User: How can a nanobody grip a surface that mixes acidic and basic side chains with exposed backbone and small nonpolar patches? The target is deoxyribose-phosphate aldolase from Cytophagales.

Target: MKNIARYIEQTVLKPQTTDADIENLVKEAKKYGFVGICVPPFWVKKAKRELGDSPVQLVTVVGFPLGYNMTETKVFETEQAIKNGADEIDVVWSTTAFKAGMNWPKIELAQMAKLCHDQERILKVIIETAYLNEAEIVKACQICADAGVDYVKTSTGFAPEGAQVKHIKLMRNTLPSSVGIKASGGIKTYEQAKKMIEAGADRIGTSSGALIVEASGEV

Starting nanobody: QVQLQESGGGLVQAGGSLRLSCTTSGFSYAILGLSWFRQAPGEEREFVGAINRLDGTTYYADSVKGRFTISRDNAKNTFYLQMNSLKTEDTAVYYCAAGATMRPKTRYYKYWGQGTQVTVSS

Here is the predicted structure of the unmutated complex.
């Protein structure tokens, strides 16, 4: 697959992530031509400085990984991330409110989408497919689309399971073409990334981006 | 650094044609979408169309489909907006933009030109 790097958001989100890890991540993104990097909120400002004028998208996470933070807390995290230079926000939705049958996930996501869009930023929403059956994935996608989000993302990488090709296909079939898909969690090889993209993923969240690009045969 | 510069704007009669150019530099593989937007006075920027930098696939807003064509010349690092059958409603400042995707909203485009005025007289 030519130019697989344009799908890759190279990711460093372990709690022990250091400033040296961020420096190496930025160098790696420039070397391999990744579309973006995804960093802990604490490191957004440093990553922005290291990127400088680079076209690499700076992504961070909000309400991560459990998503049960109060909406006001997620709003504040997002405001700070944007202030510090994030281009894209990966927010974990409220699985607990969804499982309770509440309308709150849509309300929260609509607020988050307005916040991001008013500042010309991209909102991705992590639904954590590991906790959802297929009917719930369809419903989650409908909620996200109605709320005006830019992408739906499968996984935090901290749940027992990550992205599955069958779920990407289901999501692509449910979502309007205006809403992208980010596949993440357990994607480590070129063939895994290729299959997710062929199934309809627009972005790949992985820490294995260098290996994936090298195995593509295009470097 | 990524840079974009528009040229070719001007005054044209309704029914006429005009071609805009956008010269680009500093792109990486992270930049996929090359697009045109326009803004009439007092309005928000409106998507006109986009071209995939790598494979040449195009996408157009319904309001211009069939009248406007986007093309590229990779050797010159330039892409174009050919505008035919112009209407007074096409009067706007036209911007070229670059981003990671071809999606039809301003937030998907990180880099912008400074704009070129197109005025269509009746």
């Amino acid at each position: 697959m030519k130019n697989i790097a344009r799908y890759i958001e190279q990711t460093v989100l372990k709690p022990q992530t250091t400033d040296a890890d961020i420096e190496n991540l930025v160098k790696e993104a420039k070397k391999y031509g990744f579309v973006g990097i995804c960093v802990p909120p604490f490191w957004v400002k440093k990553a922005k400085r290291e990127l400088g004028d680079s076209p690499v998208q700076l992504v961070t996470v909000v309400g991560f990984p459990l998503g049960y933070n109060m909406t006001e807390t997620k709003v504040f995290e997002t405001e700070q991330a944007i202030k510090n230079g994030a281009d894209e926000i990966d927010v974990v939705w409220s699985t607990t409110a969804f499982k309770a049958g509440m309308n709150w996930p849509k309300i929260e996501l609509a607020q988050m989408a307005k916040l991001c869009h008013d500042q010309e930023r991209i909102l991705k929403v992590i639904i954590e497919t590991a906790y959802l059956n297929e009917a719930e994935i369809v419903k989650a996608c409908q909620i996200c689309a109605d709320a005006g989000v830019d992408y739906v993302k499968t996984s935090t990488g901290f749940a027992p399971e990550g992205a599955q090709v069958k779920h990407i296909k289901l999501m692509r079939n449910t979502l309007p073409s205006s809403v992208g898909i980010k596949a993440s969690g357990g994607i480590k090889t070129y063939e895994q990334a290729k299959k997710m993209i062929e199934a309809g993923a627009d972005r790949i969240g992985t820490s294995s981006g260098a290996l994936i690009v090298e195995a593509s045969g295009e470097v | 650094q990524v840079q974009l510069q528009e040229s070719g704007g001007g005054l044209v009669q309704a029914g006429g044609s005009l071609r805009l150019s956008c010269t680009t530099s500093g792109f990486s593989y992270a930049i996929l979408g090359l697009s045109w937007f326009r803004q009439a006075p007092g309005e928000e920027r409106e998507f006109v169309g986009a071209i995939n930098r790598l494979d040449g696939t195009t996408y157009y807003a319904d309001s211009v489909k069939g009248r406007f064509t986007i093309s590229r010349d990779n050797a010159k690092n330039t892409f174009y907006l050919q505008m035919n059958s112009l209407k007074t409603e096409d009067t706007a400042v036209y911007y070229c933009a670059a981003g990671a995707t071809m999606r039809p909203k301003t937030r998907y485009y990180k880099y912008w030109g400074q704009g070129t005025q197109v005025t269509v007289s009746s």

Advisor: It has to pair charges and replace the hydrogen bonds that polar groups make with water. All structures and binding effects here are computed, not measured. Numbering runs sequentially along each chain, without an antibody scheme.

User: What does p.Asn52Tyr/p.Arg107Asn do to the nanobody?

Advisor: The variant ranks far below the start, with no reliable pose. In CDR3, Arg107 originally forms a salt bridge with target Asp150, hydrogen-bonds to His117 and lies against Glu120 and Ile122. Binder Asn52 only grazes target Arg6, so losing arginine's reach and charge is the likelier cause.

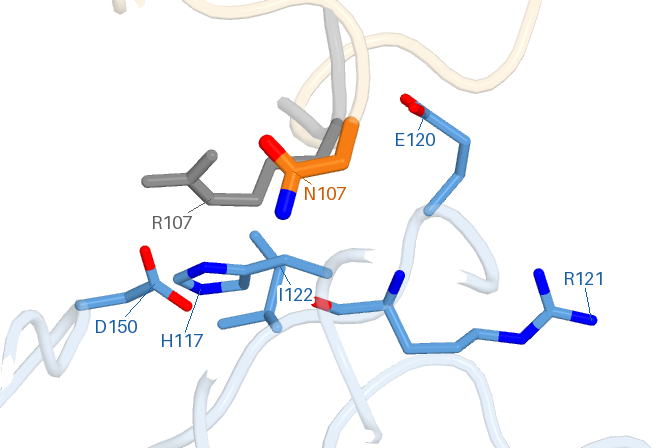
Swap p.Arg107Asn overlaid on the earlier pose, old side chain gray, new orange, with target residues including His117 and Asp150 blue. Throughout, dashed lines are the polar contacts of just the one model drawn; the text goes by what most predictions agree on, which may be fewer bonds.

User: And p.Leu32Trp/p.Ala100Glu/p.Arg103Tyr/p.Arg107Ile?

Advisor: Predicted binding is greatly reduced from the start, and placement is uncertain. The swaps remove both arginines that pair with target Asp202 and Asp150, though the other two may also contribute.

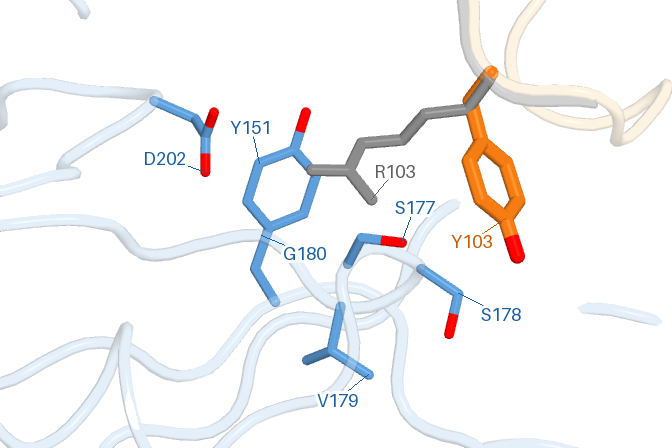
Swap p.Arg103Tyr overlaid on the earlier pose, near target Ser178 and Asp202.

User: What about p.Leu32Asn?

Advisor: It ranks higher and becomes the running best. Either side chain at this CDR1 position rests against target Arg6, so that contact doesn't explain the gain. New contacts elsewhere may: binder Tyr29 meets target Gly33, Ala100 meets target Gln57, and Thr101 hydrogen-bonds to target Arg203.

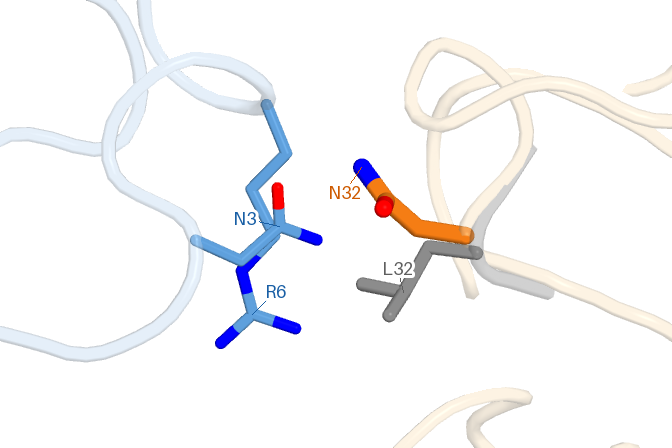
Swap p.Leu32Asn beside target Asn3 and Arg6.

User: How does p.Asn32Leu/p.Arg53Ile/p.Thr106Ser/p.Arg107Leu fare?

Advisor: It ranks lower than the running best and lacks a dependable pose. It undoes the previous swap, and leucine at 107 cannot form a salt bridge with target Asp150; both plausibly cost something.

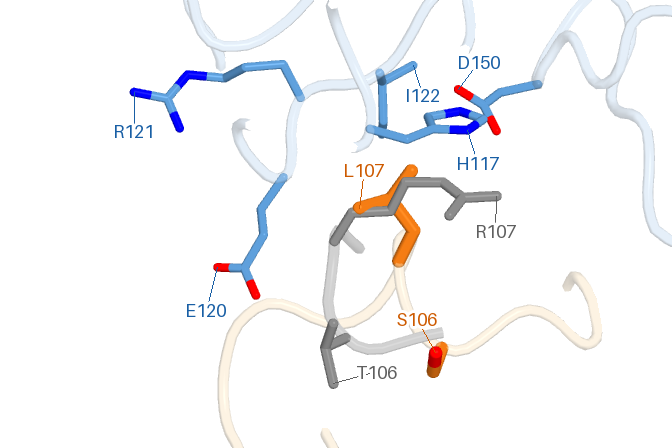
Swaps p.Thr106Ser/p.Arg107Leu near target Glu120 and Asp150.

User: And p.Tyr29Ala/p.Asn32Asp?

Advisor: This pair is predicted to stabilize the complex and is carried forward. Asp32 adds a salt bridge to target Arg6, which also hydrogen-bonds to the backbones of binder Ala29 and Ala30. Removing tyrosine's bulk may let CDR1 settle around that arginine, but neither swap is tested alone.

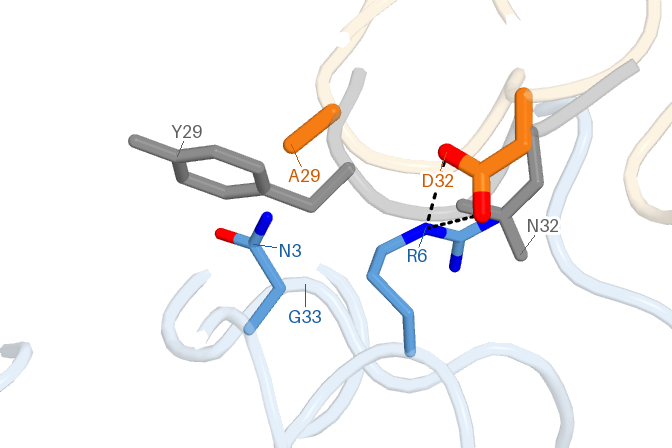
Swaps p.Tyr29Ala/p.Asn32Asp with target Arg6 and Gly33.

User: What happens with p.Ile31Tyr/p.Leu54Ser?

Advisor: It ranks far lower, without a trustworthy pose. Beforehand, Ile31 touches target Pro55, and Leu54 in CDR2 touches target Asn3. Tyrosine may crowd the first contact while serine underfills the second.

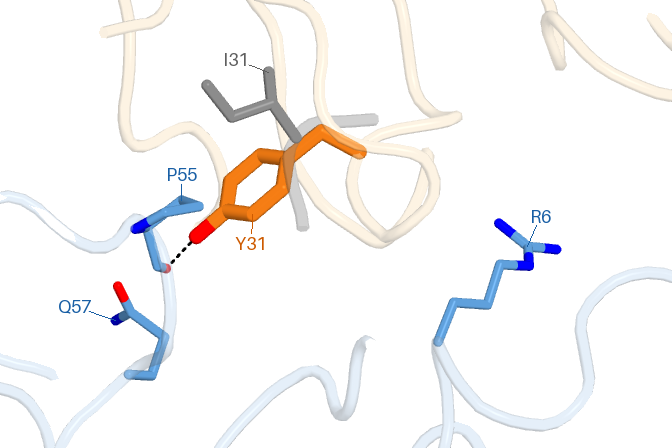
Swap p.Ile31Tyr near target Pro55 and Gln57.

User: And p.Ala29Leu/p.Asp32Leu/p.Thr101Asp/p.Tyr108Phe?

Advisor: Predicted binding is improved, making this the running best. Positions 29 and 32 give up their bonds to target Arg6, and Leu32 finds a nonpolar partner in target Pro55. Position 101 switches its hydrogen bond from target Arg203 to Tyr151, while Phe108 keeps a ring against target Ile122. Binder Arg103 also gains contacts with target Tyr151 and the Asp150 backbone. No single swap can take the credit.

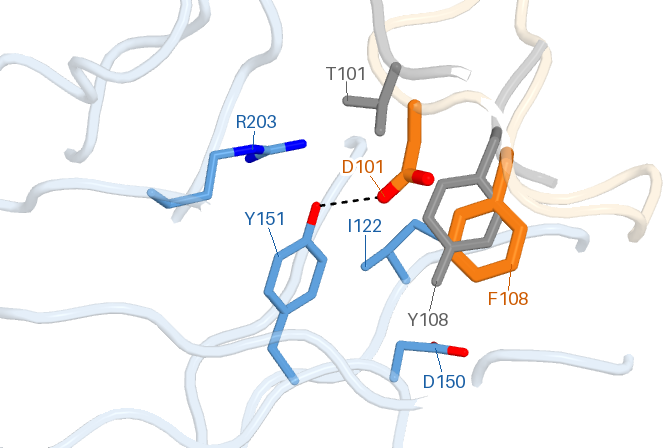
Swaps p.Thr101Asp/p.Tyr108Phe among target Ile122, Tyr151 and Arg203.

User: What of p.Arg103Ser/p.Thr106Ser?

Advisor: The pair is predicted to destabilize the complex strongly. Arg103 hydrogen-bonds to the target backbone at Asp150 and Ser178, and Thr106 to target Glu120. Neither serine holds a steady contact, and at 103 it is probably too short.

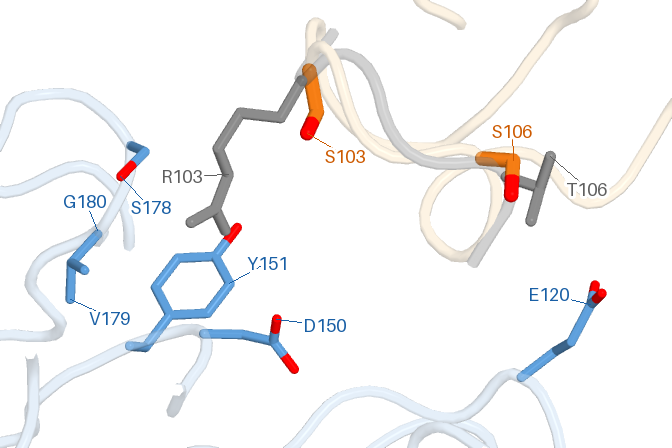
Swaps p.Arg103Ser/p.Thr106Ser near target Glu120, Asp150 and Ser178.

User: And p.Asp101Ser/p.Arg103Glu?

Advisor: This variant ranks far lower and cannot be placed reliably. Glutamate cannot donate hydrogen bonds to backbone carbonyls as arginine does, and target Asp150 may repel it. Replacing Asp101 also puts its bond to target Tyr151 at risk.

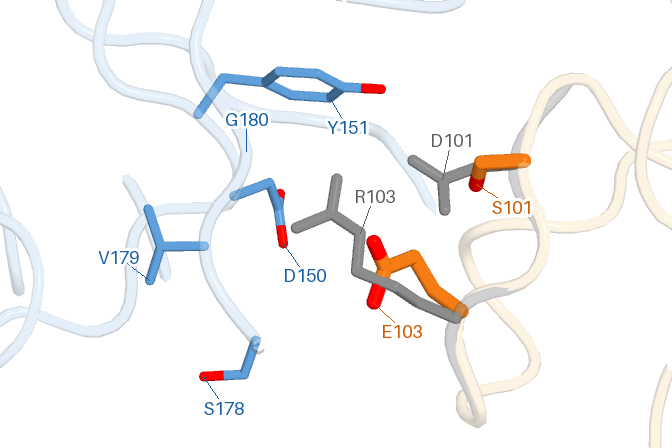
Swaps p.Asp101Ser/p.Arg103Glu overlaid on the earlier pose, near target Asp150 and Tyr151.

User: How about p.Arg103Phe/p.Arg107Tyr/p.Lys110Pro/p.Tyr111Leu?

Advisor: Predicted binding is sharply reduced, and no convincing pose emerges. CDR3 loses three positive charges, including Lys110, which pairs with target Asp87. Uncharged replacements presumably suit this acidic surface poorly, and proline may distort the loop.

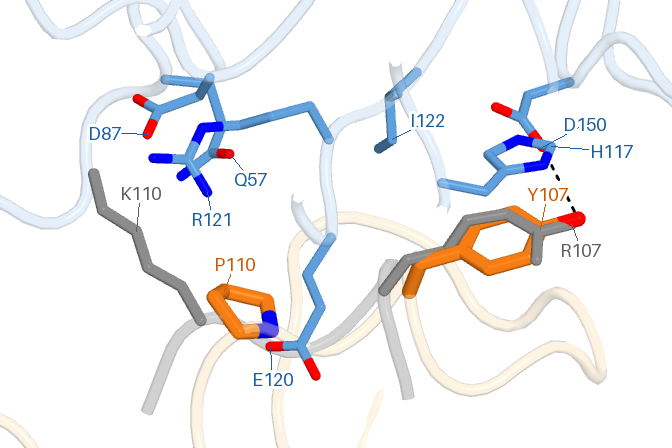
Swaps p.Arg107Tyr/p.Lys110Pro with target Asp87, His117 and Asp150.

User: And p.Ile31Val?

Advisor: Predicted binding is essentially unchanged, so Ile31 stays. In the running best it has no steady target contact, and valine only brushes target Pro55, so one carbon fewer probably matters little.

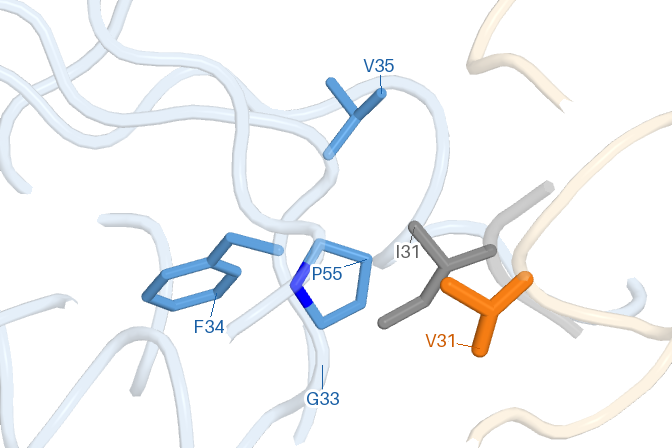
Swap p.Ile31Val near target Val35 and Pro55.

User: What does p.Phe27Tyr/p.Arg103Tyr do?

Advisor: It ranks far lower. Tyr103 still leans on target Ser178 but loses arginine's hydrogen bonds to the target backbone and its contact with Tyr151. Neither residue at binder position 27 steadily touches the target, which suggests the cost lies at 103.

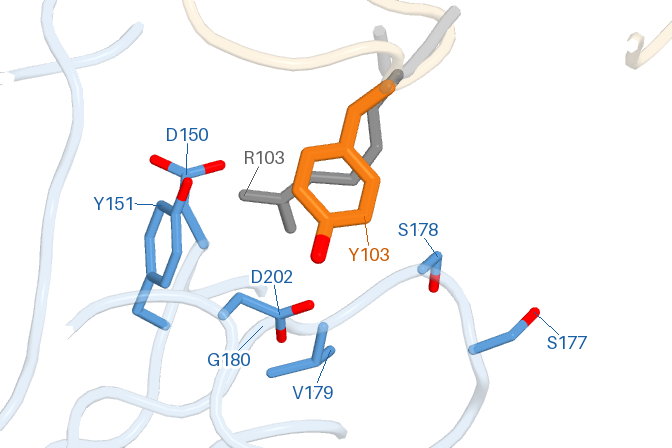
Swap p.Arg103Tyr beside target Asp150, Tyr151 and Ser178.

User: And p.Asn52Tyr/p.Tyr111Thr?

Advisor: Predicted binding is reduced. Tyr111 covers target Pro55 and hydrogen-bonds to the neighbouring Ser54 backbone, whereas threonine scarcely reaches the proline. Binder position 52 has no steady contact either way, so the missing ring is the likelier explanation.

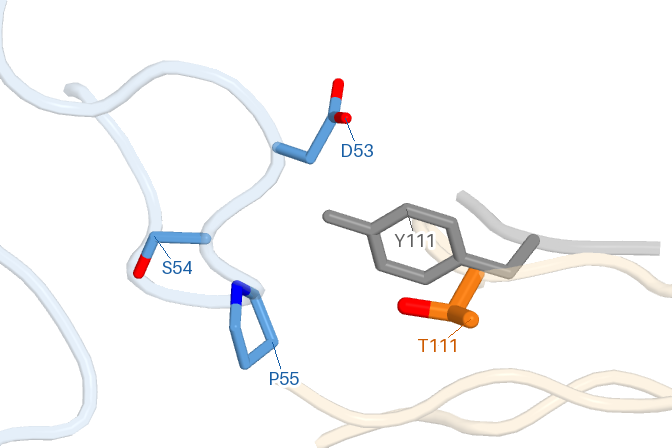
Swap p.Tyr111Thr beside target Ser54 and Pro55.

User: What about p.Arg103Asn/p.Arg107Tyr?

Advisor: These swaps are predicted to destabilize the complex greatly. Asn103 keeps only the bond to the target's Ser178 backbone. Tyr107 hydrogen-bonds to target His117 and Asp150 but forms no salt bridge, suggesting that neutral donors cannot replace both arginines.

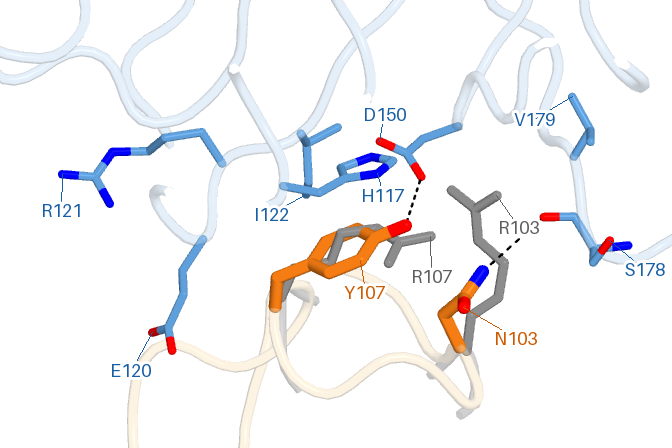
Swaps p.Arg103Asn/p.Arg107Tyr among target His117, Asp150 and Ser178.

User: And p.Asn52Gly/p.Arg107Tyr/p.Phe108Trp/p.Tyr111Leu?

Advisor: It ranks far below the running best. Trp108 adds contact with target Tyr151, but Tyr107 lacks the salt bridge to target Asp150, and Leu111 lets go of target Ser54 and Pro55. Those losses probably outweigh anything the larger ring offers.

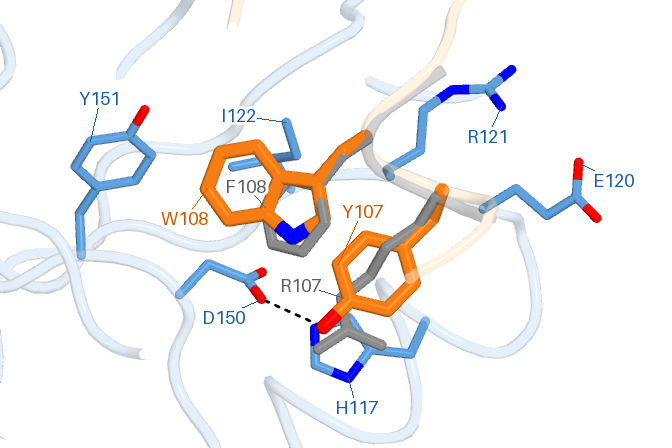
Swaps p.Arg107Tyr/p.Phe108Trp near target Ile122, Asp150 and Tyr151.

User: Which design is best overall?

Advisor: The one carrying p.Tyr29Leu/p.Thr101Asp/p.Tyr108Phe relative to the start, with position 32 back at leucine. It ranks far higher than the start, and its interface is predicted with confidence.

Its sequence: QVQLQESGGGLVQAGGSLRLSCTTSGFSLAILGLSWFRQAPGEEREFVGAINRLDGTTYYADSVKGRFTISRDNAKNTFYLQMNSLKTEDTAVYYCAAGADMRPKTRFYKYWGQGTQVTVSS

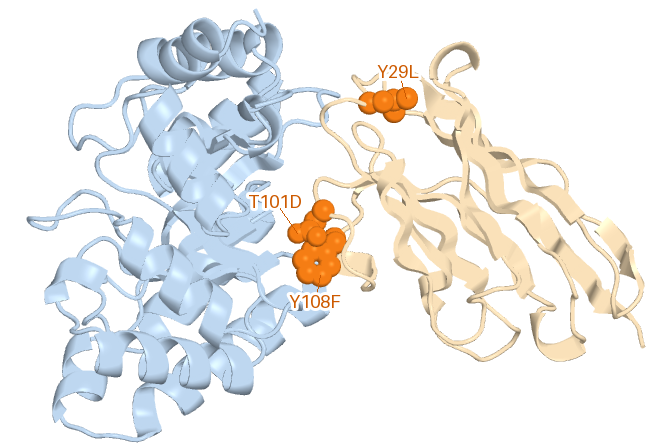
The whole final complex, target pale blue and binder pale orange, with side chains differing from the start as orange spheres.

User: So what does this target want from a binder?

Advisor: The predictions favor an interface carried by CDR3, with two long, positive hydrogen-bond donors: Arg103 for the target backbone at Asp150 and Ser178, and Arg107 for target His117 and the Asp150 carboxylate. Every variant replacing either ranks lower, although always alongside other swaps.

Around them, the favored design sets aromatic Phe108 against target Ile122 and Tyr111 against target Pro55. Binder Asp101, Thr106 and Lys110 supply polar partners for target Tyr151, Glu120 and Asp87, respectively. CDR1 appears more adaptable: position 32 can be polar beside target Arg6 or nonpolar beside target Pro55, depending on the accompanying swaps.

The predictions argue against neutralizing or reversing the arginines' charge, removing the ring at 111, or combining a bulky residue at 31 with a small one at 54.